The starting design was an 82-residue minibinder that sat with its β-strands against strands and neighbouring loops of the target, a DUF306 domain-containing protein from Rhodobacterales. Every structure and effect on binding described here was computed, not measured.

Target sequence: MRLVLAVMALSVLGYCKDESVTGHGGADPVWHLQSIDGAAFAAEATLTFPAEGKLAGAAPCNGYSGRQTAPYPWFSAENVAATKRACPELAAEALYFAALGEMTLVEVLGDVLILSNDAGREMVFQGGDGAE

Starting binder sequence: QLLDFRASSSRPVLILTDPDRVEVPSRAGTYRFPDRDALLAFADDLAALARRDGRLREQDFGDFRRYVFDVEGRRFIYHRRQ

Here is the predicted structure of the unmutated complex.
């Protein structure tokens, strides 16, 4: 038999529990994109959840930040703002942001984070050293 | 020990977390199971229906196997430790 229960590693009280991905193992790692829809992503992209209600990262060309307020396992990347650098990977960056904006679900499976949606789109990330 | 199950009537998603956490979150409500075996039996029964329809997808993530399927317009996702 497996244990209960909504226990966040850094929770202090039930009233302090963050119901978002940040409270379900998402906050500590830097999430490195591995694939979109089963295809290896040809550039570098990262996703982090630096605080409740926030997401941020490094897209292939630009740093970005936005809002993520949906309760786990729901996901939304809203009000995403990025710097405006041009670099050779802008096409990959456009694919990254387009995919990120379509995701409605998030799952944390140990060192793997998966974004997905009802259309069957899927982004798989691997956790690395977290910013503590 | 009771485990929570929640489903949304408009976009039902069943997420079973890692083996140290067993819950079925949803925006529409919570269903509770007496233990993880009961939750997995429920999920396995639904997955069998999806398999008959050719809609069951399995993915290997090392310590976890992820199952994704649709039944009656509801998406179900669950994980089993392996």
């Amino acid at each position: 038999m497996r244990l209960v229960l909504a226990v966040m590693a850094l929770s202090v009280l039930g009233y302090c529990k963050d119901e978002s991905v940040t409270g379900h193992g998402g906050a500590d790692p830097v999430w490195h994109l591995q694939s979109i829809d089963g295809a290896a992503f040809a550039a570098e992209a990262t996703l982090t959840f630096p605080a409740e209600g926030k997401l941020a990262g490094a897209a292939p060309c630009n740093g970005y930040s936005g809002r993520q307020t949906a309760p786990y396992p729901w996901f939304s990347a809203e009000n995403v703002a990025a710097t405006k650098r041009a670099c050779p990977e802008l096409a990959a960056e456009a694919l990254y942001f387009a995919a990120l904006g379509e995701m409605t679900l998030v799952e944390v499976l140990g060192d793997v984070l998966i974004l997905s949606n009802d259309a069957g789109r899927e982004m798989v990330f691997q956790g690395g050293d977290g910013a503590e | 020990q009771l485990l929570d199950f929640r489903a949304s009537s408009s976009r039902p998603v069943l997420i079973l977390t890692d083996p140290d956490r067993v819950e079925v979150p949803s925006r529409a409500g919570t269903y509770r199971f007496p233990d993880r075996d009961a939750l997995l039996a429920f999920a396995d029964d639904l997955a069998a229906l999806a398999r008959r329809d050719g809609r069951l997808r399995e993915q290997d993530f090392g310590d976890f196997r992820r199952y994704v399927f649709d039944v009656e317009g509801r998406r179900f996702i669950y994980h089993r430790r392996q």

On the binder's first strand, V13 rested on target W74 and L105, I15 on target P73 and E107, and T17 on target Y72. On the fourth, R57 formed a salt bridge and Q59 a hydrogen bond with target E122, while F61 covered target V112 and I114. The fifth strand placed F64 against target L109 and laid R66 across target E107 and I114, with salt bridges to E107 and E122. On the sixth, R75 hydrogen-bonded to the backbone of target D118, and H79 hydrogen-bonded to target E107 while touching L109. All swaps were made in the binder, and each mutant was built from and compared with the running best, initially this design.

The mutant V13→I + Q59→W was predicted to diminish binding. Binder V13 had lain against target W74 and L105, and Q59 had hydrogen-bonded to target E122. The mutant could not be placed reliably, so its new contacts were unknown. A bulky indole may have been a poor substitute for the amide beside a carboxylate, although the extra carbon at position 13 could also have mattered.

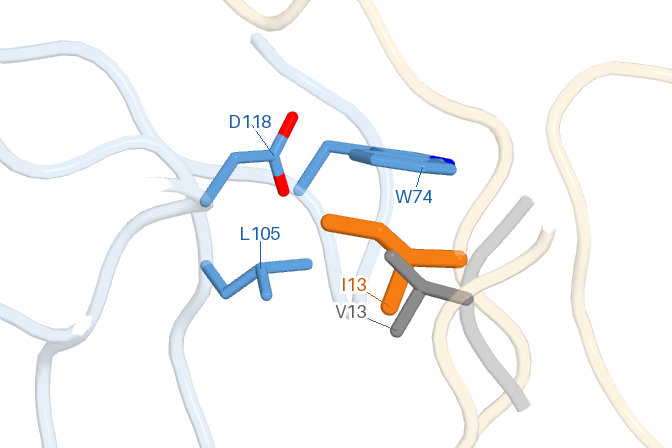
V13→I overlaid on the earlier pose near target W74, L105 and D118, with the old side chain gray, the new one orange and target residues blue. The close-ups each come from a single predicted structure, whose polar contacts are dashed; some don't hold up in repeat predictions, and the text doesn't count them.

With V22→F + L56→V + R80→L, predicted binding was essentially unchanged, and the starting design was kept. None of these positions held the target steadily before or after. The binder shifted, bringing its Y31 against target A9 and its L49 against target L3, but these contacts with the hydrophobic N-terminal stretch came with no net gain.

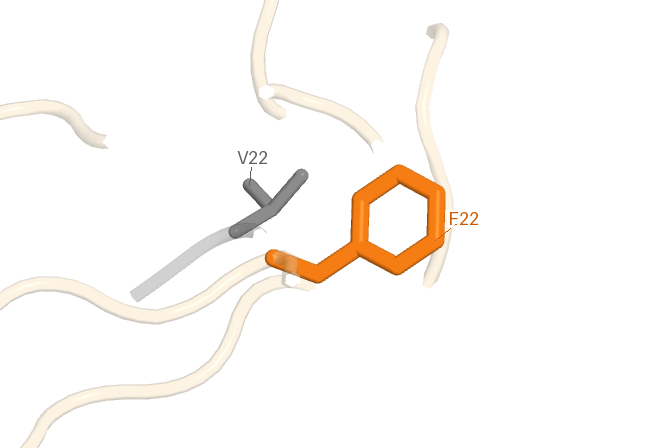
V22→F, with the old binder superposed on the new pose and no target residue near enough to draw.

A large loss of binding was predicted for Q1→F + D20→I + R66→H. Binder Q1 and D20 were loop residues without lasting target contacts, whereas R66 had bridged target E107 and E122 over I114. No dependable arrangement emerged for the mutant. Histidine is shorter than arginine and mostly neutral, so loss of those salt bridges was a plausible cause, though the swap was not tested alone.

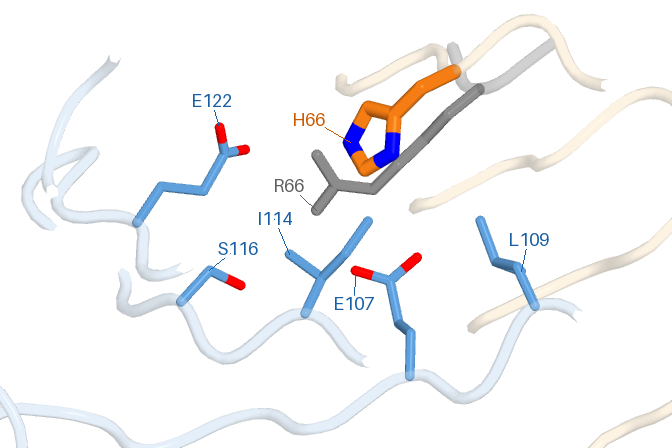
R66→H overlaid on the earlier pose among target E107, L109, I114, S116 and E122.

P25→A + D35→K + H79→Y was likewise predicted to diminish binding greatly. Of the replaced residues, only H79 had engaged the target, at E107 and L109, and the mutant's position on the target was uncertain. The longer tyrosine may have been unable to reproduce the histidine's fit, but the other swaps could not be excluded.

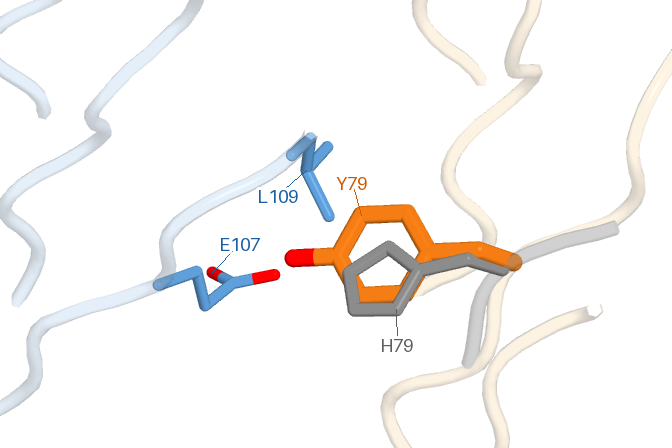
H79→Y overlaid on the earlier pose beside target E107 and L109.

Predicted binding fell sharply for Q59→R + R66→K + R75→K. The original side chains had made polar contacts with target E107, E122 and the backbone of D118, and the mutant gave no trustworthy complex. Adding positive charge opposite an acidic surface was apparently not enough. Geometry may have counted too, since lysine lacks the broad, flat guanidinium group that lets arginine donate hydrogen bonds in several directions.

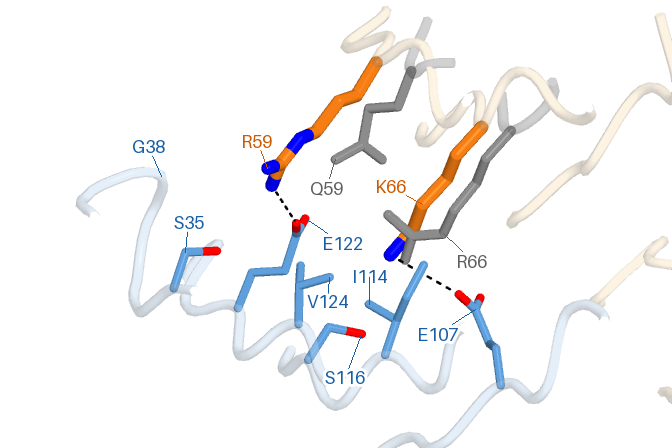
R66→K and Q59→R with nearby target residues, including E107, I114, E122 and V124.

The swaps S26→R + F61→E + R81→V were expected to diminish binding severely. Binder S26 and R81 had no stable partners on the target, but F61 had covered target V112 and I114. The mutant had no well-defined binding mode. A likely explanation was that glutamate removed aromatic packing and put a charge on a nonpolar patch with acidic residues nearby.

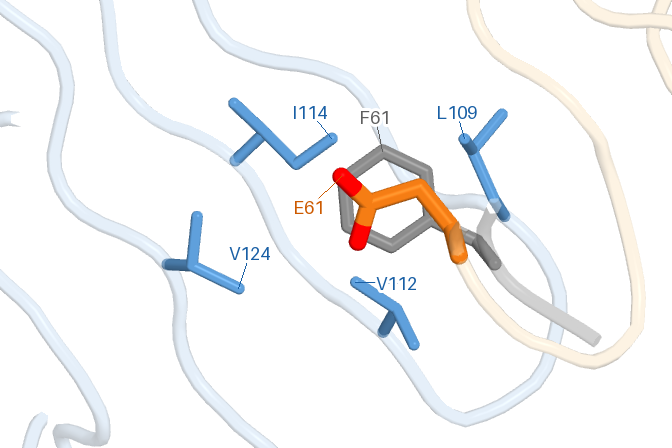
F61→E overlaid on the earlier pose, facing target L109, V112, I114 and V124.

L14→Q + P25→Y was predicted to boost binding greatly and became the running best. Neither original residue had made a steady target contact. The binder now adopted a different pose, in which Y25, on its second strand, lay against target P73, while Q14 still had no regular partner. Aromatic rings pack well on proline, and removing a proline from a strand can also improve backbone hydrogen bonding. Either effect might have helped, but the swaps were not separated, and both were carried forward.

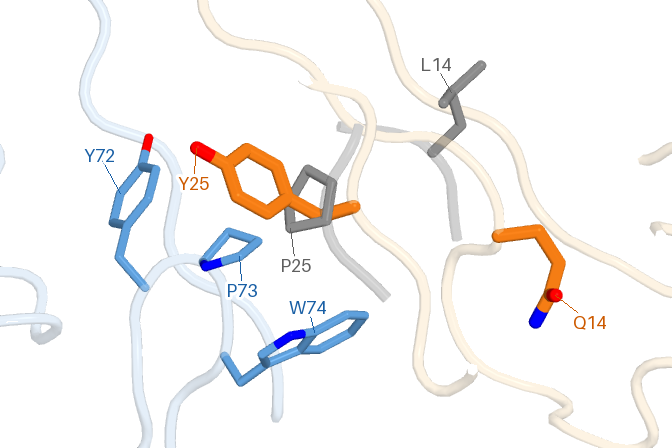
P25→Y and L14→Q with target Y72, P73 and W74, the old binder superposed on the new pose.

On this new background, R11→S + A28→R diminished predicted binding. Both positions lay in binder loops. R11 had only grazed target D118, and serine lost that contact, while position 28 stayed clear of the target with either side chain. A weak attraction to the aspartate may have been lost, but so marginal a contact explained little.

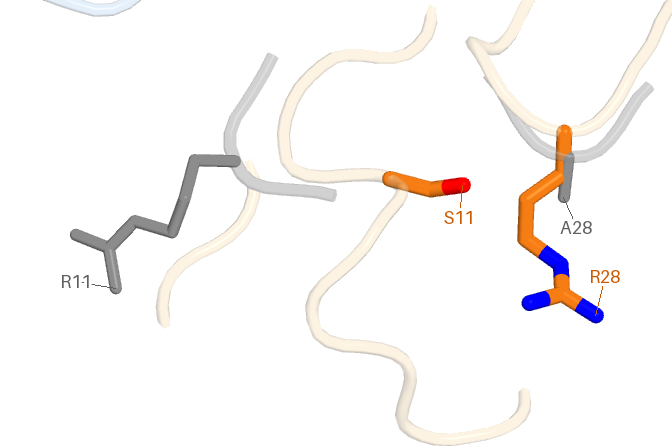
R11→S and A28→R, with the old binder superposed on the new pose and no target residue within drawing range.

For V22→P + Y78→F, binding was again predicted to diminish. Neither strand position engaged the target in either form. The pose shifted, and binder R21 gained a hydrogen bond to target H24. The contacts did not account for the decline, although proline, which has no backbone amide hydrogen, might have disturbed the second strand.

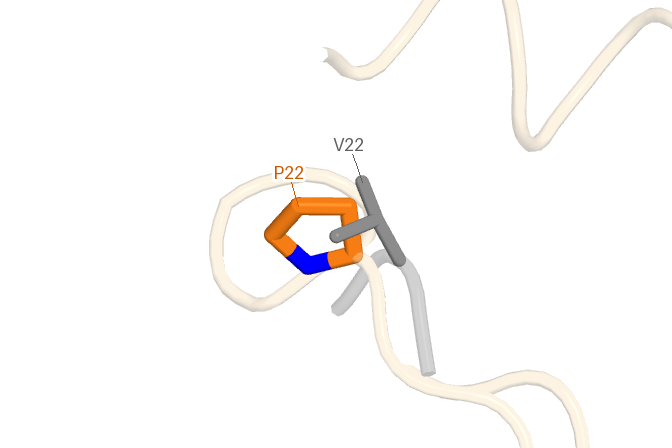
V22→P, with no target residue close enough to be shown.

Y31→R + H79→R brought a steep drop in computed binding. In a shifted pose, binder position 31 lost its packing against target V7. R79 still touched target L109 and replaced the histidine's hydrogen bond to target E107 with a salt bridge. A new charge pair was thus no guarantee of improvement, perhaps because a long, flexible arginine is costly to order and desolvate. This mutant alone could not show which swap was responsible.

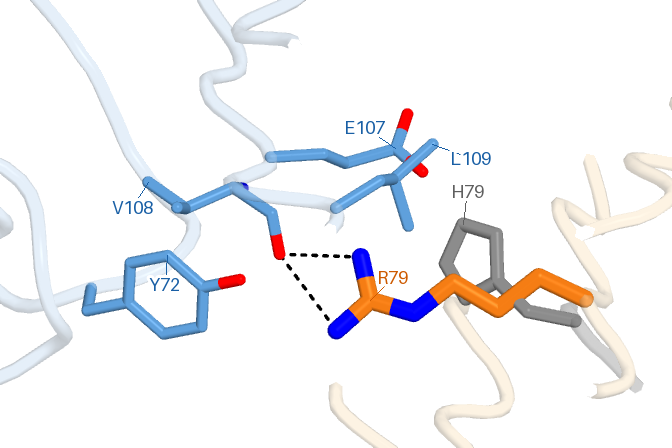
H79→R beside target Y72, E107, V108 and L109.

The mutant L2→P + R80→V was predicted to diminish binding strongly. Binder L2 had brushed target A6 and proline did not, while position 80 had no persistent contact as either arginine or valine. The binder shifted, but the small change in direct contacts left the size of the loss unexplained.

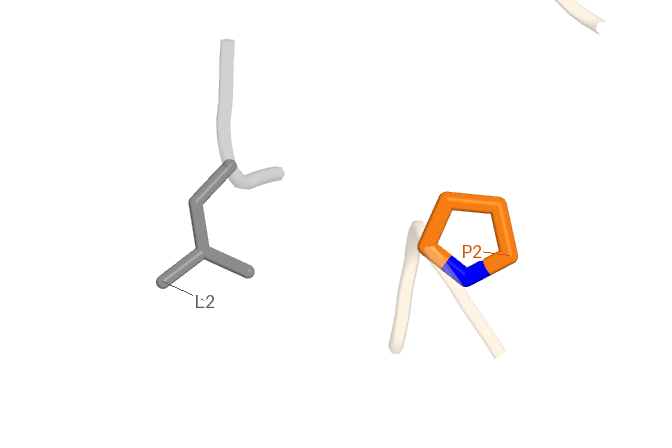
L2→P, with the old binder superposed on the new pose and no target residue near enough to appear.

Modelled binding was also much diminished by R11→H + V13→L + S26→M. The faint contacts of binder R11 with target D118 and of binder S26 with target W74 disappeared. Position 13, no longer a steady part of the interface in the running best, gained nothing as leucine. As the pose shifted, binder R27 also came away from target W74, suggesting an indirect cost through a looser hold on that loop.

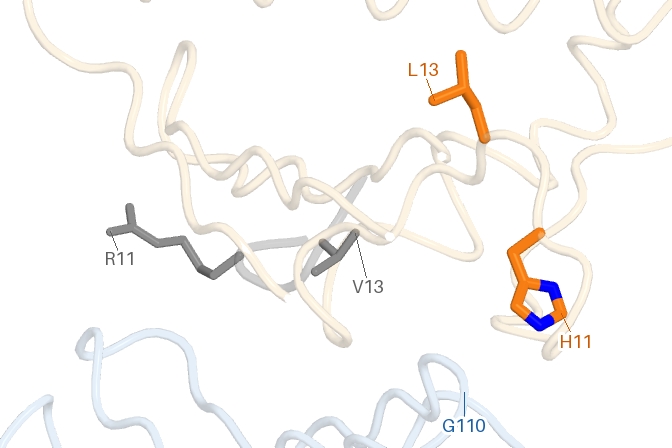
R11→H and V13→L with target G110, the old binder superposed on the new pose.

Combining L2→P + R11→S was predicted to diminish binding. The light contacts with target A6 and D118 were both lost, and the binder moved so that its R21 hydrogen-bonded to target H24. As with V22→P + Y78→F, that bond appeared in a mutant that fared worse overall.

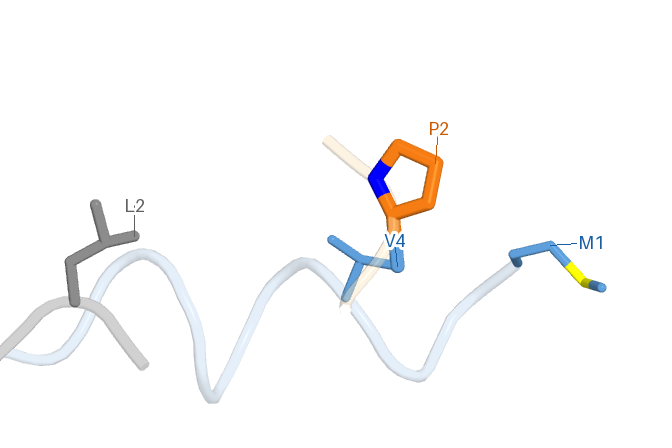
L2→P near target M1 and V4, with the old binder superposed on the new pose.

L2→P + R11→S + Y31→R left predicted binding about level with the running best, which was retained. The swapped residues gave up their contacts with target A6, D118 and V7, respectively, while a shift in pose let binder R27 hydrogen-bond to target T104. Only Y31→R distinguished this mutant from the previous one, so it appeared helpful in this setting. That made H79→R the likelier liability in the earlier Y31→R + H79→R pair.

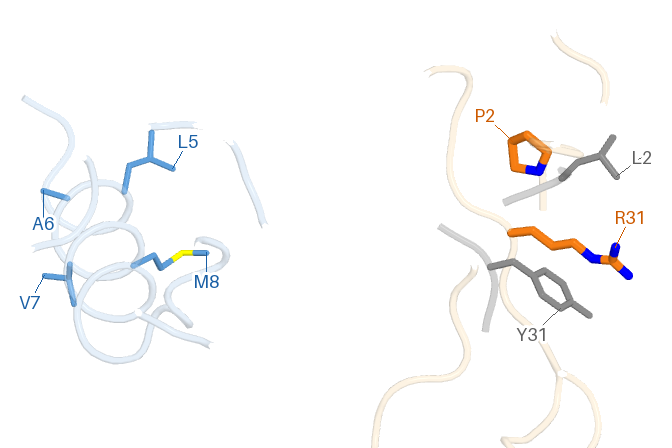
Y31→R and L2→P with target L5, A6, V7 and M8.

For R11→S + Y31→R + H79→P, the prediction was a boost in binding, and all three swaps passed into the running best. Binder positions 11 and 31 again let go of target D118 and V7. P79 lost the hydrogen bond to target E107 but stayed against L109, a suitable partner for its compact nonpolar ring. The pose shifted, and binder Q14 now leaned on target L105 and hydrogen-bonded to the backbone of N117, which may have outweighed the losses. The gain could not be assigned to H79→P alone, because this mutant also differed from the previous one in keeping L2.

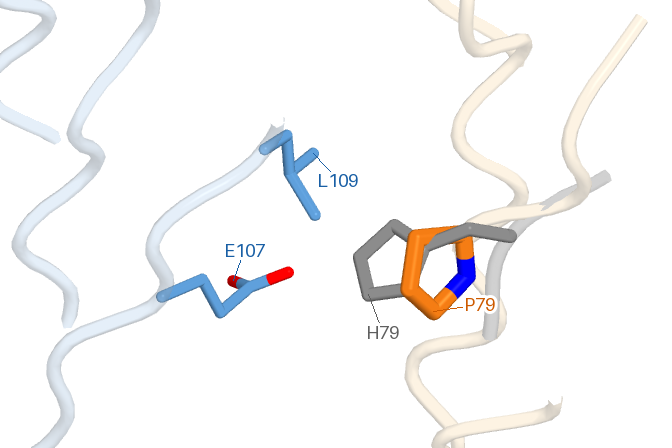
H79→P next to target E107 and L109.

Y25→R + E58→Y was predicted to diminish binding by a large margin. Binder Y25 had nestled against target Y72 and P73. Arginine kept the P73 contact and hydrogen-bonded to the Y72 backbone, while position 58 made no steady contact in either form. Elsewhere, binder Q14 left target L105 and N117 for P73, binder L16 lost P73, and binder R66 picked up target L109. The new contacts seemingly did not make up for the lost aromatic packing and the rearrangement along the first strand.

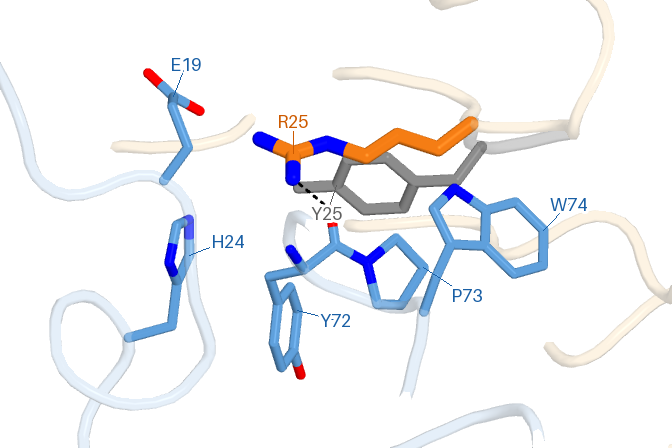
Y25→R with target E19, H24, Y72, P73 and W74.

With V22→F + Y25→R, expected binding diminished as well. Binder position 22 remained off the interface. R25 again touched target P73 and bonded to the Y72 backbone, this time adding a salt bridge to target E19. Binder P12 gained contact with target L105, and Q14 with target P73 and E107, but Q14 lost its bond to target N117, and binder L16 lost both P73 and E107. The similar losses in both R25 mutants suggested that tyrosine helped keep the first strand seated, although each carried a second swap.

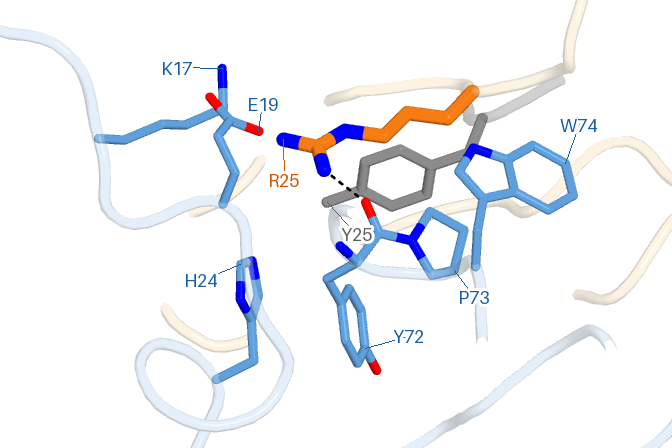
Y25→R with target K17, E19, H24, Y72, P73 and W74.

The best design overall therefore carried R11→S + L14→Q + P25→Y + Y31→R + H79→P. It was predicted to bind far better than the starting design, and its interface was modelled with confidence.

Final binder sequence: QLLDFRASSSSPVQILTDPDRVEVYSRAGTRRFPDRDALLAFADDLAALARRDGRLREQDFGDFRRYVFDVEGRRFIYPRRQ

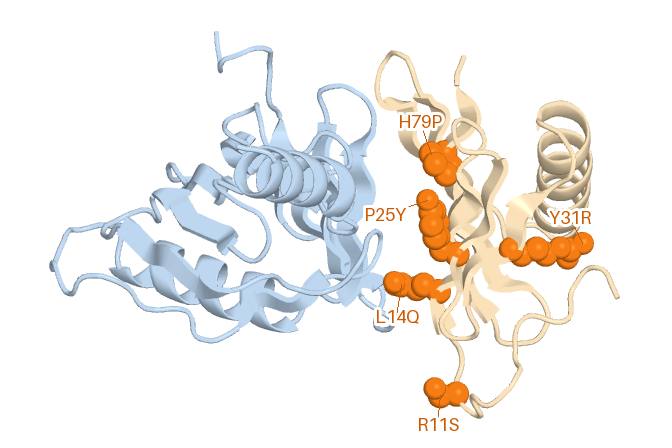
The whole final complex, with the target pale blue, the binder pale orange and side chains that differ from the start as orange spheres.

Taken together, the predictions favored a binder that met both the acidic and the nonpolar residues of the target's strands. Arginine at binder position 66 spanned target E107 and E122, supported at E122 by R57 and the amide of Q59. Beside these polar contacts, binder F61 covered target V112, I114 and V124, while F64 and a compact P79 lay on target L109. The favored design also held the target's loops, with an aromatic Y25 on target Y72 and P73, an aliphatic L16 between target P73 and E107, R27 on target W74 and R21 on target H24. Glutamine at binder position 14 rested on target L105 and D118 and hydrogen-bonded to the N117 backbone.

Because swaps came in groups, the features to avoid were inferences. The predictions disfavored mutants that replaced binder R66 with histidine or lysine, put a negative charge at position 61, enlarged Q59, placed tyrosine or arginine at 79, or exchanged Y25 for arginine. Contacts with the target's N-terminal stretch appeared dispensable, and an added salt bridge was not a sufficient reason to disturb the surrounding packing.